# Mutating a minibinder against a NIPSNAP domain-containing protein

The target was a NIPSNAP domain-containing protein from Bacteroidota.

Target sequence: MRKIITLLTVLLVSSLVMGQNQERLSVHFFDVPQNLESEFLKFNSEVNKTLENAGYGKNFYKLYRVKNSDQEKTLRYFQISSYTSDKHYEMTHDVGKEYEDLWNEMWDSEIGKKVWTFDNKTHIYRKVFRVEN

Starting minibinder: SDKEEEIRTLRRIIYGLFEARGGSLGRVQFFNEMLDRLEEILPDLDEEIRRELIRIMSELIDMVDDFEIKMDLKLELFNIAEENGVLEVLEEQ

Predicted complex (target, then binder):
Amino acid sequence: MRKIITLLTVLLVSSLVMGQNQERLSVHFFDVPQNLESEFLKFNSEVNKTLENAGYGKNFYKLYRVKNSDQEKTLRYFQISSYTSDKHYEMTHDVGKEYEDLWNEMWDSEIGKKVWTFDNKTHIYRKVFRVEN
Amino acid sequence: SDKEEEIRTLRRIIYGLFEARGGSLGRVQFFNEMLDRLEEILPDLDEEIRRELIRIMSELIDMVDDFEIKMDLKLELFNIAEENGVLEVLEEQ
């Protein structure tokens, strides 16, 4: 009997009842192909409208573009969203059919495949937790 | 072998923990807690166990219906796999 498997099981079971209630950001860094940029910005605006209509405020997905002189040094866009808890995160992803349809369309699209890459180089995701001081 | 039996047991336990979580919120909590815990322990595990844990998490994440949640989870899993030298497990899929 492997002690490692037993210890792992106990650790996993003991920790799974806790939810995350710490304030955090989701920060996404990525490029958008220049010829698809206008269409991506329209998508970001449309998704933000669904969240605004649901009462989560304007510009929930805050999209920032890197200053032109620095774009050769880093990914060109940062998208930032803020969450107060796991529940808040889940609620802002259960916004309704228009929200779901927008994401389903994006995920299946040429833009989606080029922006949401899984190589830790051309799309980077960071969970960023608030530090108290 | 003993290793194969350990892997089957581990898979059964993790899938059981996932299936016991009710609703969308329970799944979010499961993934956040499990990924955080895996990040702590993966450096101490042998490569075959690391690879299998990453593979199991990939399979479970693929079951998530919300694309934005799924995308966030996949990005986090890829980062964890790269940090632990087993990224190729995810690229085989």

All structures and binding outcomes here were predicted by computer, not measured.

## Round 1: F30E and K74H

In the binder, F30 of helix 2 rested against target L16, and K74 of helix 4 against target F118. Mutating them to E and H was predicted to cause a loss of binding, so the starting design remained the parent.

H74 still met F118, but E30 had no stable partner, and binder S24 lost its hydrogen bond to target E90. Replacing an aromatic ring with a charge beside a leucine may have been costly, although the two mutations were not separated.

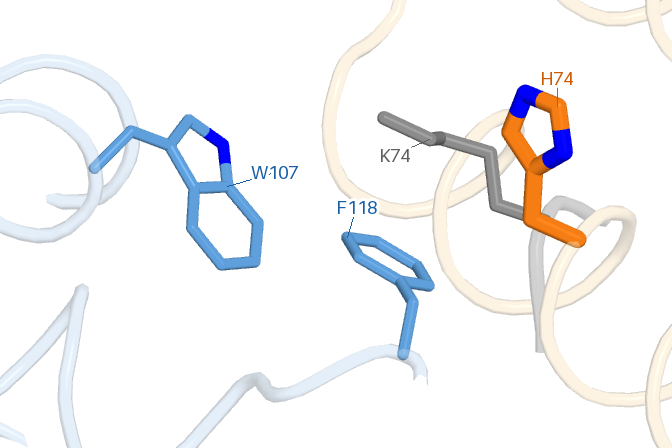
K74H near target W107 and F118, with the old side chain gray, the new one orange and target residues blue. These views use one predicted model apiece and draw its polar contacts as dashes; the discussion ignores those that don't recur across predictions.

## Round 2: E6W and I13G

On binder helix 1, E6 touched target I5 and I13 touched target T9. In the prediction, E6W with I13G appeared neutral, and the parent was kept.

W6 lay against target I4, while G13 made no lasting contact. That so drastic a pair was tolerated suggested that this part of helix 1 contributed little.

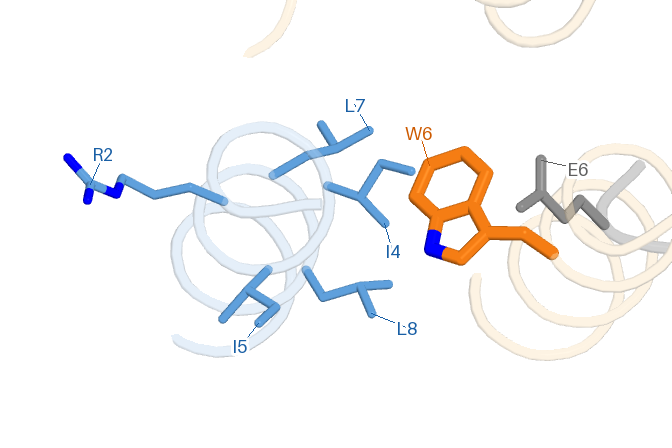
E6W beside target I4, I5 and L8.

## Round 3: V28H and L75M

Binder V28, on helix 2, sat against target D86, Y89 and E90, while L75, on helix 4, met target F118, H123 and Y125. Relative to the parent, V28H with L75M greatly weakened the predicted association and was discarded.

H28 of the binder retained only Y89, whereas M75 kept its partners and added target I124. A larger, polar ring may have fitted poorly in the valine's place, but the methionine could also have contributed.

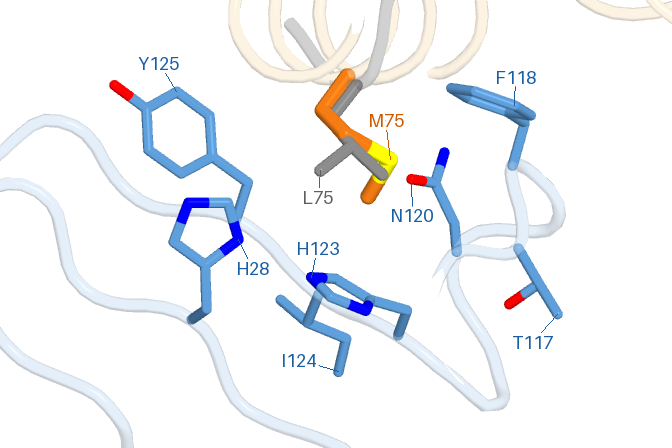
L75M among target F118, H123, I124 and Y125.

## Round 4: E68S and E82D

On binder helix 4, E68 lay against target H93 and W103, and E82 hydrogen-bonded to target N120. Shortening them to S and D gave an improvement in predicted binding, and this design became the parent.

S68 formed a hydrogen bond to target Y99 and still touched W103, while D82 preserved the bond to N120. A small, uncharged hydroxyl plausibly suited these aromatic surroundings better than a carboxylate, though neither mutation was tested alone.

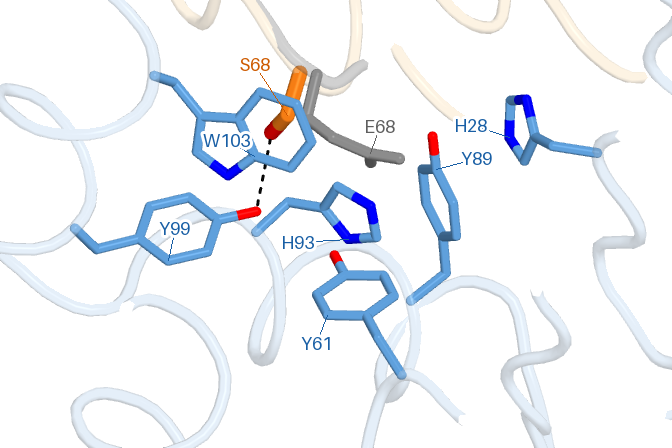
E68S near target H93, Y99 and W103.

## Round 5: T9A and L17I

On binder helix 1, T9 only grazed target I5, and L17 had no persistent contact in the current parent. T9A with L17I appeared to leave computed binding unchanged, so the parent stood.

A9 had no regular partner, and I17 merely brushed target L12 and L16. Both positions seemed too loosely engaged for modest substitutions to matter.

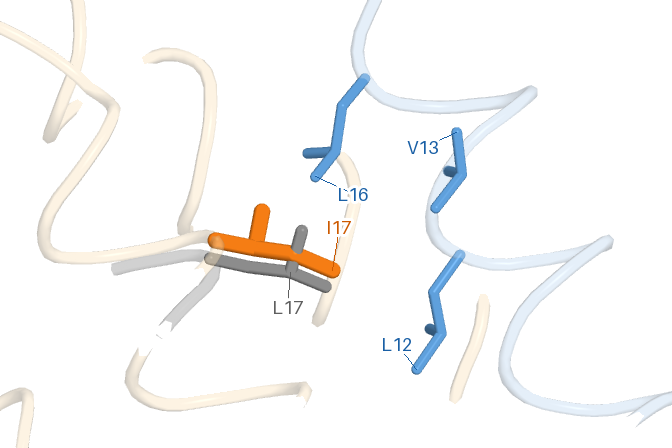
L17I near target L12, V13 and L16.

## Round 6: E33D and K74V

Binder E33, on helix 2, touched target S15, and K74 leaned on target F118. Compared with the parent, E33D with K74V did not alter the predicted association and was not retained.

D33 met target L16 but also approached the like charge of target D86. V74 maintained contact with F118, suggesting that a short hydrocarbon side chain could substitute for the lysine's aliphatic stem.

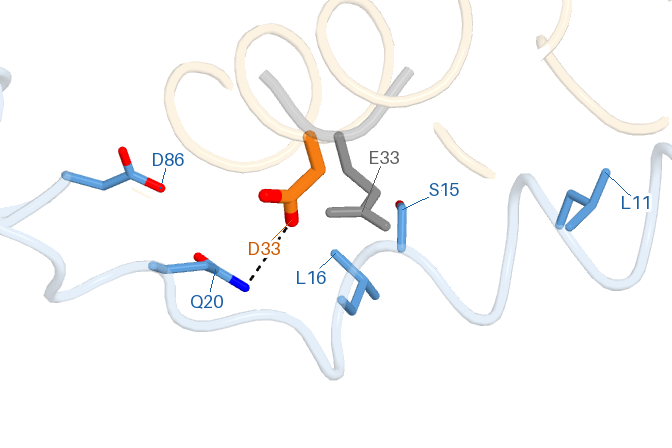
E33D near target S15, L16 and D86.

## Round 7: E6I and R37K

Binder E6 contacted target M1 and I5, while R37, on helix 2, skimmed target L11. Introducing E6I and R37K brought no change in expected binding, and the parent stayed.

I6 kept M1, and K37 settled against L11. Lysine preserved both the positive charge and a flexible stem, which may explain why it was tolerated.

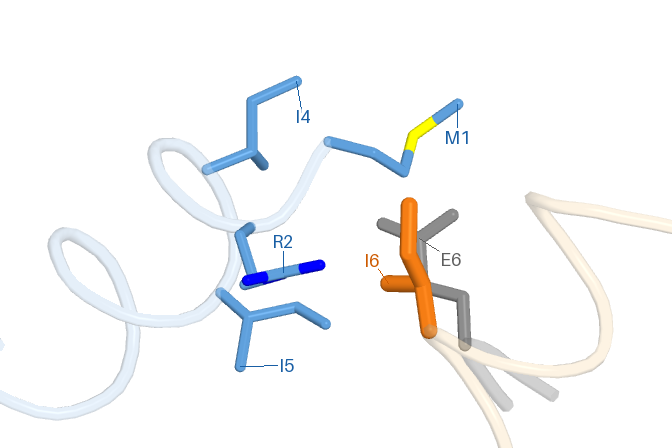
E6I beside target M1, I4 and I5.

## Round 8: M71P and K74I

Within binder helix 4, M71 nestled against target W107 and F118, and K74 also touched F118. M71P with K74I appeared to compromise predicted binding severely and was dropped.

P71 met target W107 and W116 but lost F118, while I74 touched W107 and F118. Proline lacks the backbone NH needed for helical hydrogen bonding and may have distorted the helix. It was the likelier cause, since the similar K74V had been tolerated.

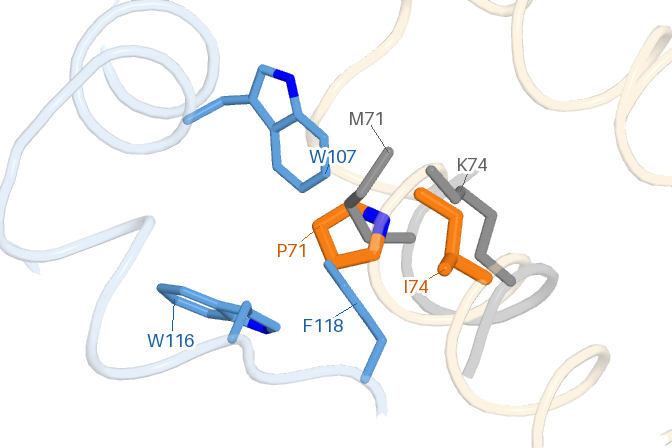
M71P and K74I against target W107, W116 and F118.

## Round 9: L10I and R37K

Binder L10, on helix 1, touched target I5, and R37 lay at the edge of target L11. Against the parent, L10I with R37K left the modelled association about the same and was not adopted.

I10 shifted to target I4, and K37 met target V10 and L11. Nearby binder residues also exchanged partners, suggesting that the target's hydrophobic N-terminal helix could sit in several comparable ways.

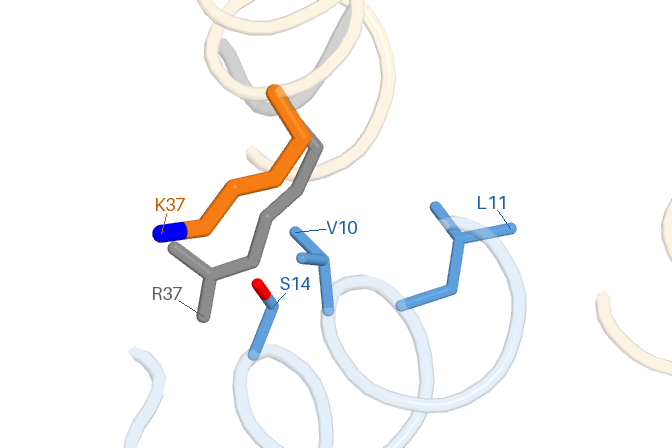
R37K beside target V10, L11 and S14.

## Round 10: E6Y and L87M

Binder E6 rested on target M1 and I5, whereas L87, on helix 5, had no consistent partner. With E6Y and L87M, no change in binding was predicted, and the parent was retained.

Y6 touched I5, and M87 reached target D119. Methionine offers little to a carboxylate, so that added contact probably had little value.

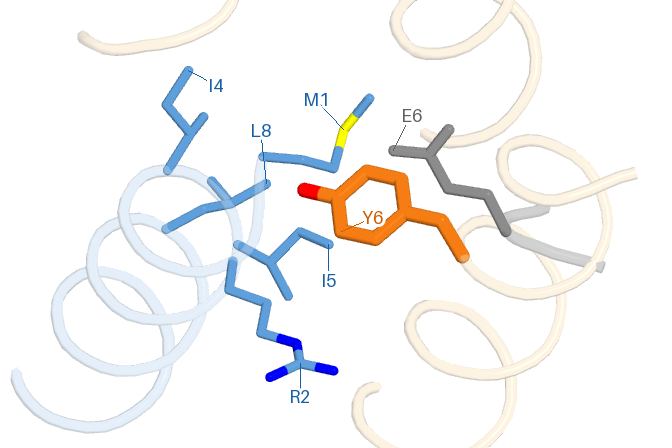
E6Y near target M1, I4 and I5.

## Round 11: L17F and V28F

Binder L17 lacked a firm contact, while V28 fitted against target D86, Y89 and E90. In the calculation, L17F with V28F appeared to impair binding sharply, so the parent held.

F17 reached target L12. F28 kept D86 and Y89 but lost E90, and binder S24 no longer packed against E90 either. The same E90 contacts had vanished with V28H, suggesting that rings were too bulky here, although each came with a second mutation.

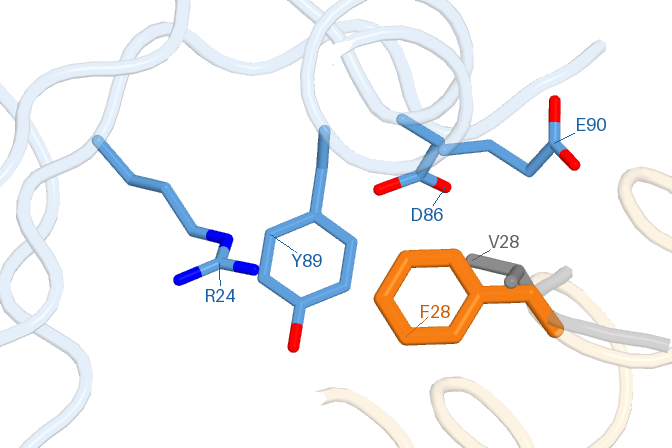
V28F against target D86, Y89 and E90.

## Round 12: F67R and F78R

On binder helix 4, F67 lay against target N104 and W107, and F78 against target F118. Relative to the parent, F67R with F78R strengthened the predicted association, and this design became the new parent.

R67 kept W107 and formed a salt bridge with target D108. R78 kept F118 and hydrogen-bonded to the target backbone at F118 and H123. Binder N79 gained a bond to the backbone of target Y125, while S68 lost its bond to target Y99. Arginine can lie along an aromatic ring while its tip bonds to nearby oxygens, which probably explained the gain, though each mutation's share was unknown.

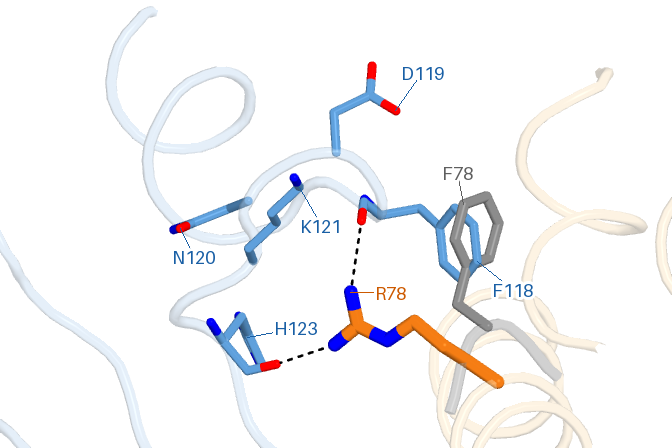
F78R beside target F118, N120 and H123.

## Round 13: E33S and D44Y

On binder helix 2, E33 now hydrogen-bonded to the backbone of target G19, and D44 had no stable partner. Changing them to S and Y made no difference to predicted binding, and the parent stayed.

S33 gave up that bond and touched target L16, while Y44 remained unengaged. The bond to G19 therefore seemed dispensable.

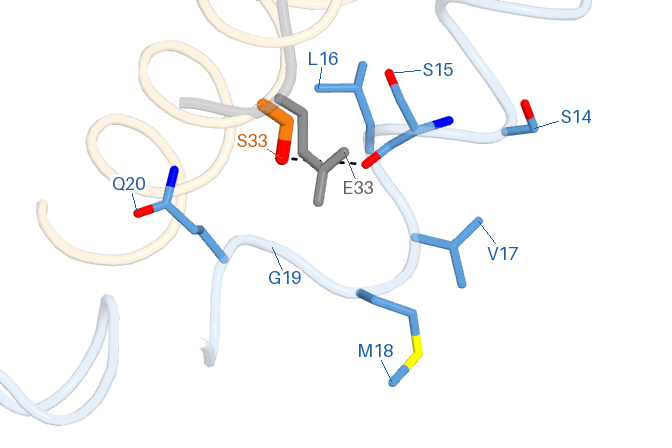
E33S near target L16 and G19.

## Round 14: L75Q and E76D

On binder helix 4, L75 contacted target F118 and Y125, while E76 lay on Y125 and formed a salt bridge with target K127. L75Q with E76D appeared to reduce computed binding greatly and was rejected.

Q75 still met both rings, and D76 kept the salt bridge but lost Y125. Hydrogen bonds from binder D72 to target H28 and from binder R78 to target H123 disappeared. A polar amide between aromatic rings, a shorter acid, or both may have unsettled this patch.

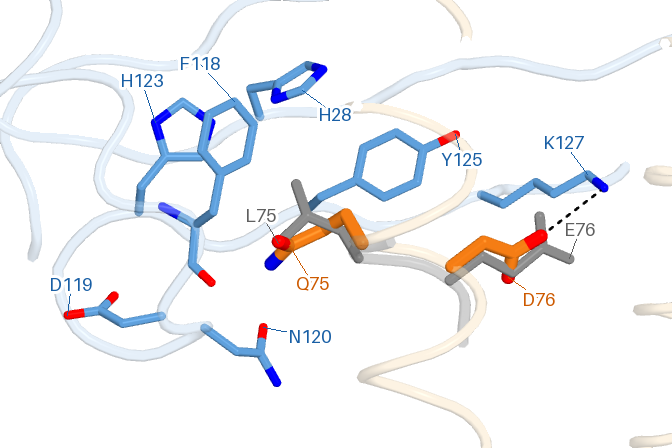
L75Q and E76D near target F118, Y125 and K127.

## Round 15: S24T and D82E

Binder S24, on helix 2, hydrogen-bonded to target E90, while D82 no longer had a regular contact. Compared with the parent, S24T with D82E did not shift the predicted association and was not carried forward.

T24 touched E90 without the hydrogen bond, and E82 bonded to target N120. These effects may have cancelled, or both may have been minor. Tolerance of the restored glutamate hinted that E68S had mattered more in round 4.

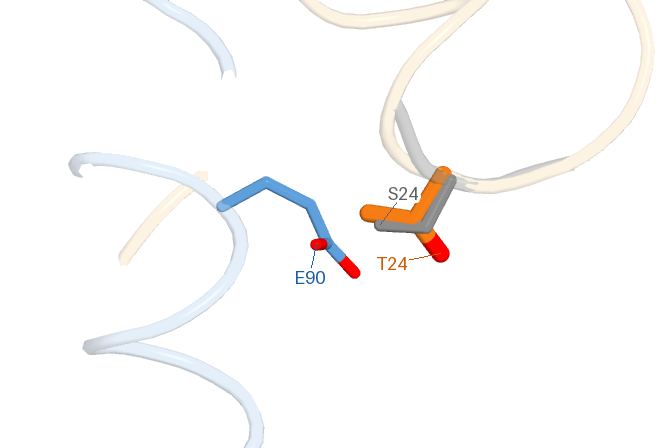
S24T beside target E90.

## Round 16: L10F and E76N

Binder L10 lightly touched target L8 and L11, and E76 engaged target Y125 and K127. L10F with E76N led to a loss of predicted binding, leaving the parent in place.

F10 packed against L8. N76 kept Y125 but could not form the salt bridge, and binder N32 lost its hydrogen bond to K127. Although binder D36 picked up a salt bridge to K127, removing the charge at 76 was a plausible cause; an effect of F10 could not be excluded.

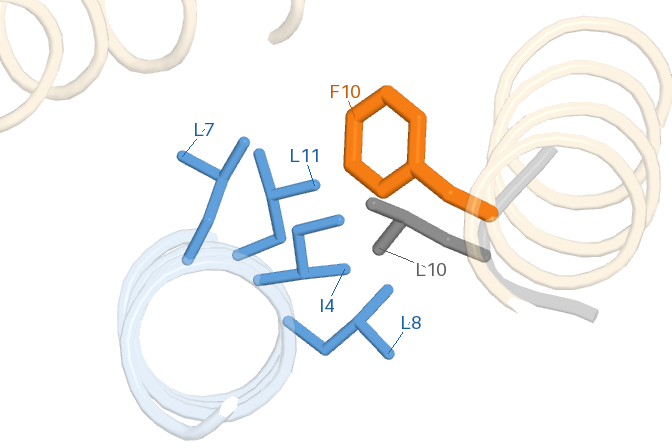
L10F near target L7, L8 and L11.

## The final design

The best predicted binder came from round 12 and carried F67R, E68S, F78R and E82D, all on helix 4.

Final sequence: SDKEEEIRTLRRIIYGLFEARGGSLGRVQFFNEMLDRLEEILPDLDEEIRRELIRIMSELIDMVDDRSIKMDLKLELRNIADENGVLEVLEEQ

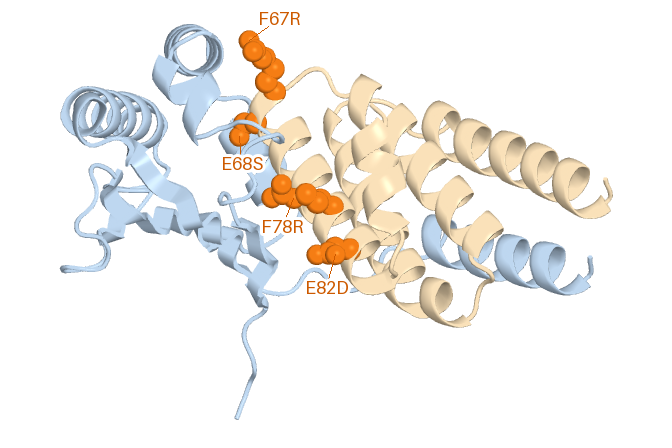
The whole final complex, with the target pale blue, the binder pale orange and side chains that differ from the start as orange spheres.

## What this target wants from a binder

The predictions favored an intact binder helix 4, with hydrophobic M71 and L75 against the target's aromatic W107, W116, F118 and Y125. Around these, they favored arginines at binder 67 and 78, reaching target D108 and backbone oxygens, and probably a small polar residue at 68. Glutamate at binder 76 combined packing on target Y125 with a salt bridge to K127. Binder D72, hydrogen-bonded to target H28 and Y89, was never varied.

On binder helix 2, the predictions favored compact V28 against target D86, Y89 and E90. Changes at binder 6, 33 and 37, and most of those on helix 1, made little predicted difference.

With the caution that every mutation was tested in a pair, the predictions argued against rings at binder 28, proline at 71, replacing leucine at 75, shortening or neutralizing the acid at 76, and possibly a charge at 30.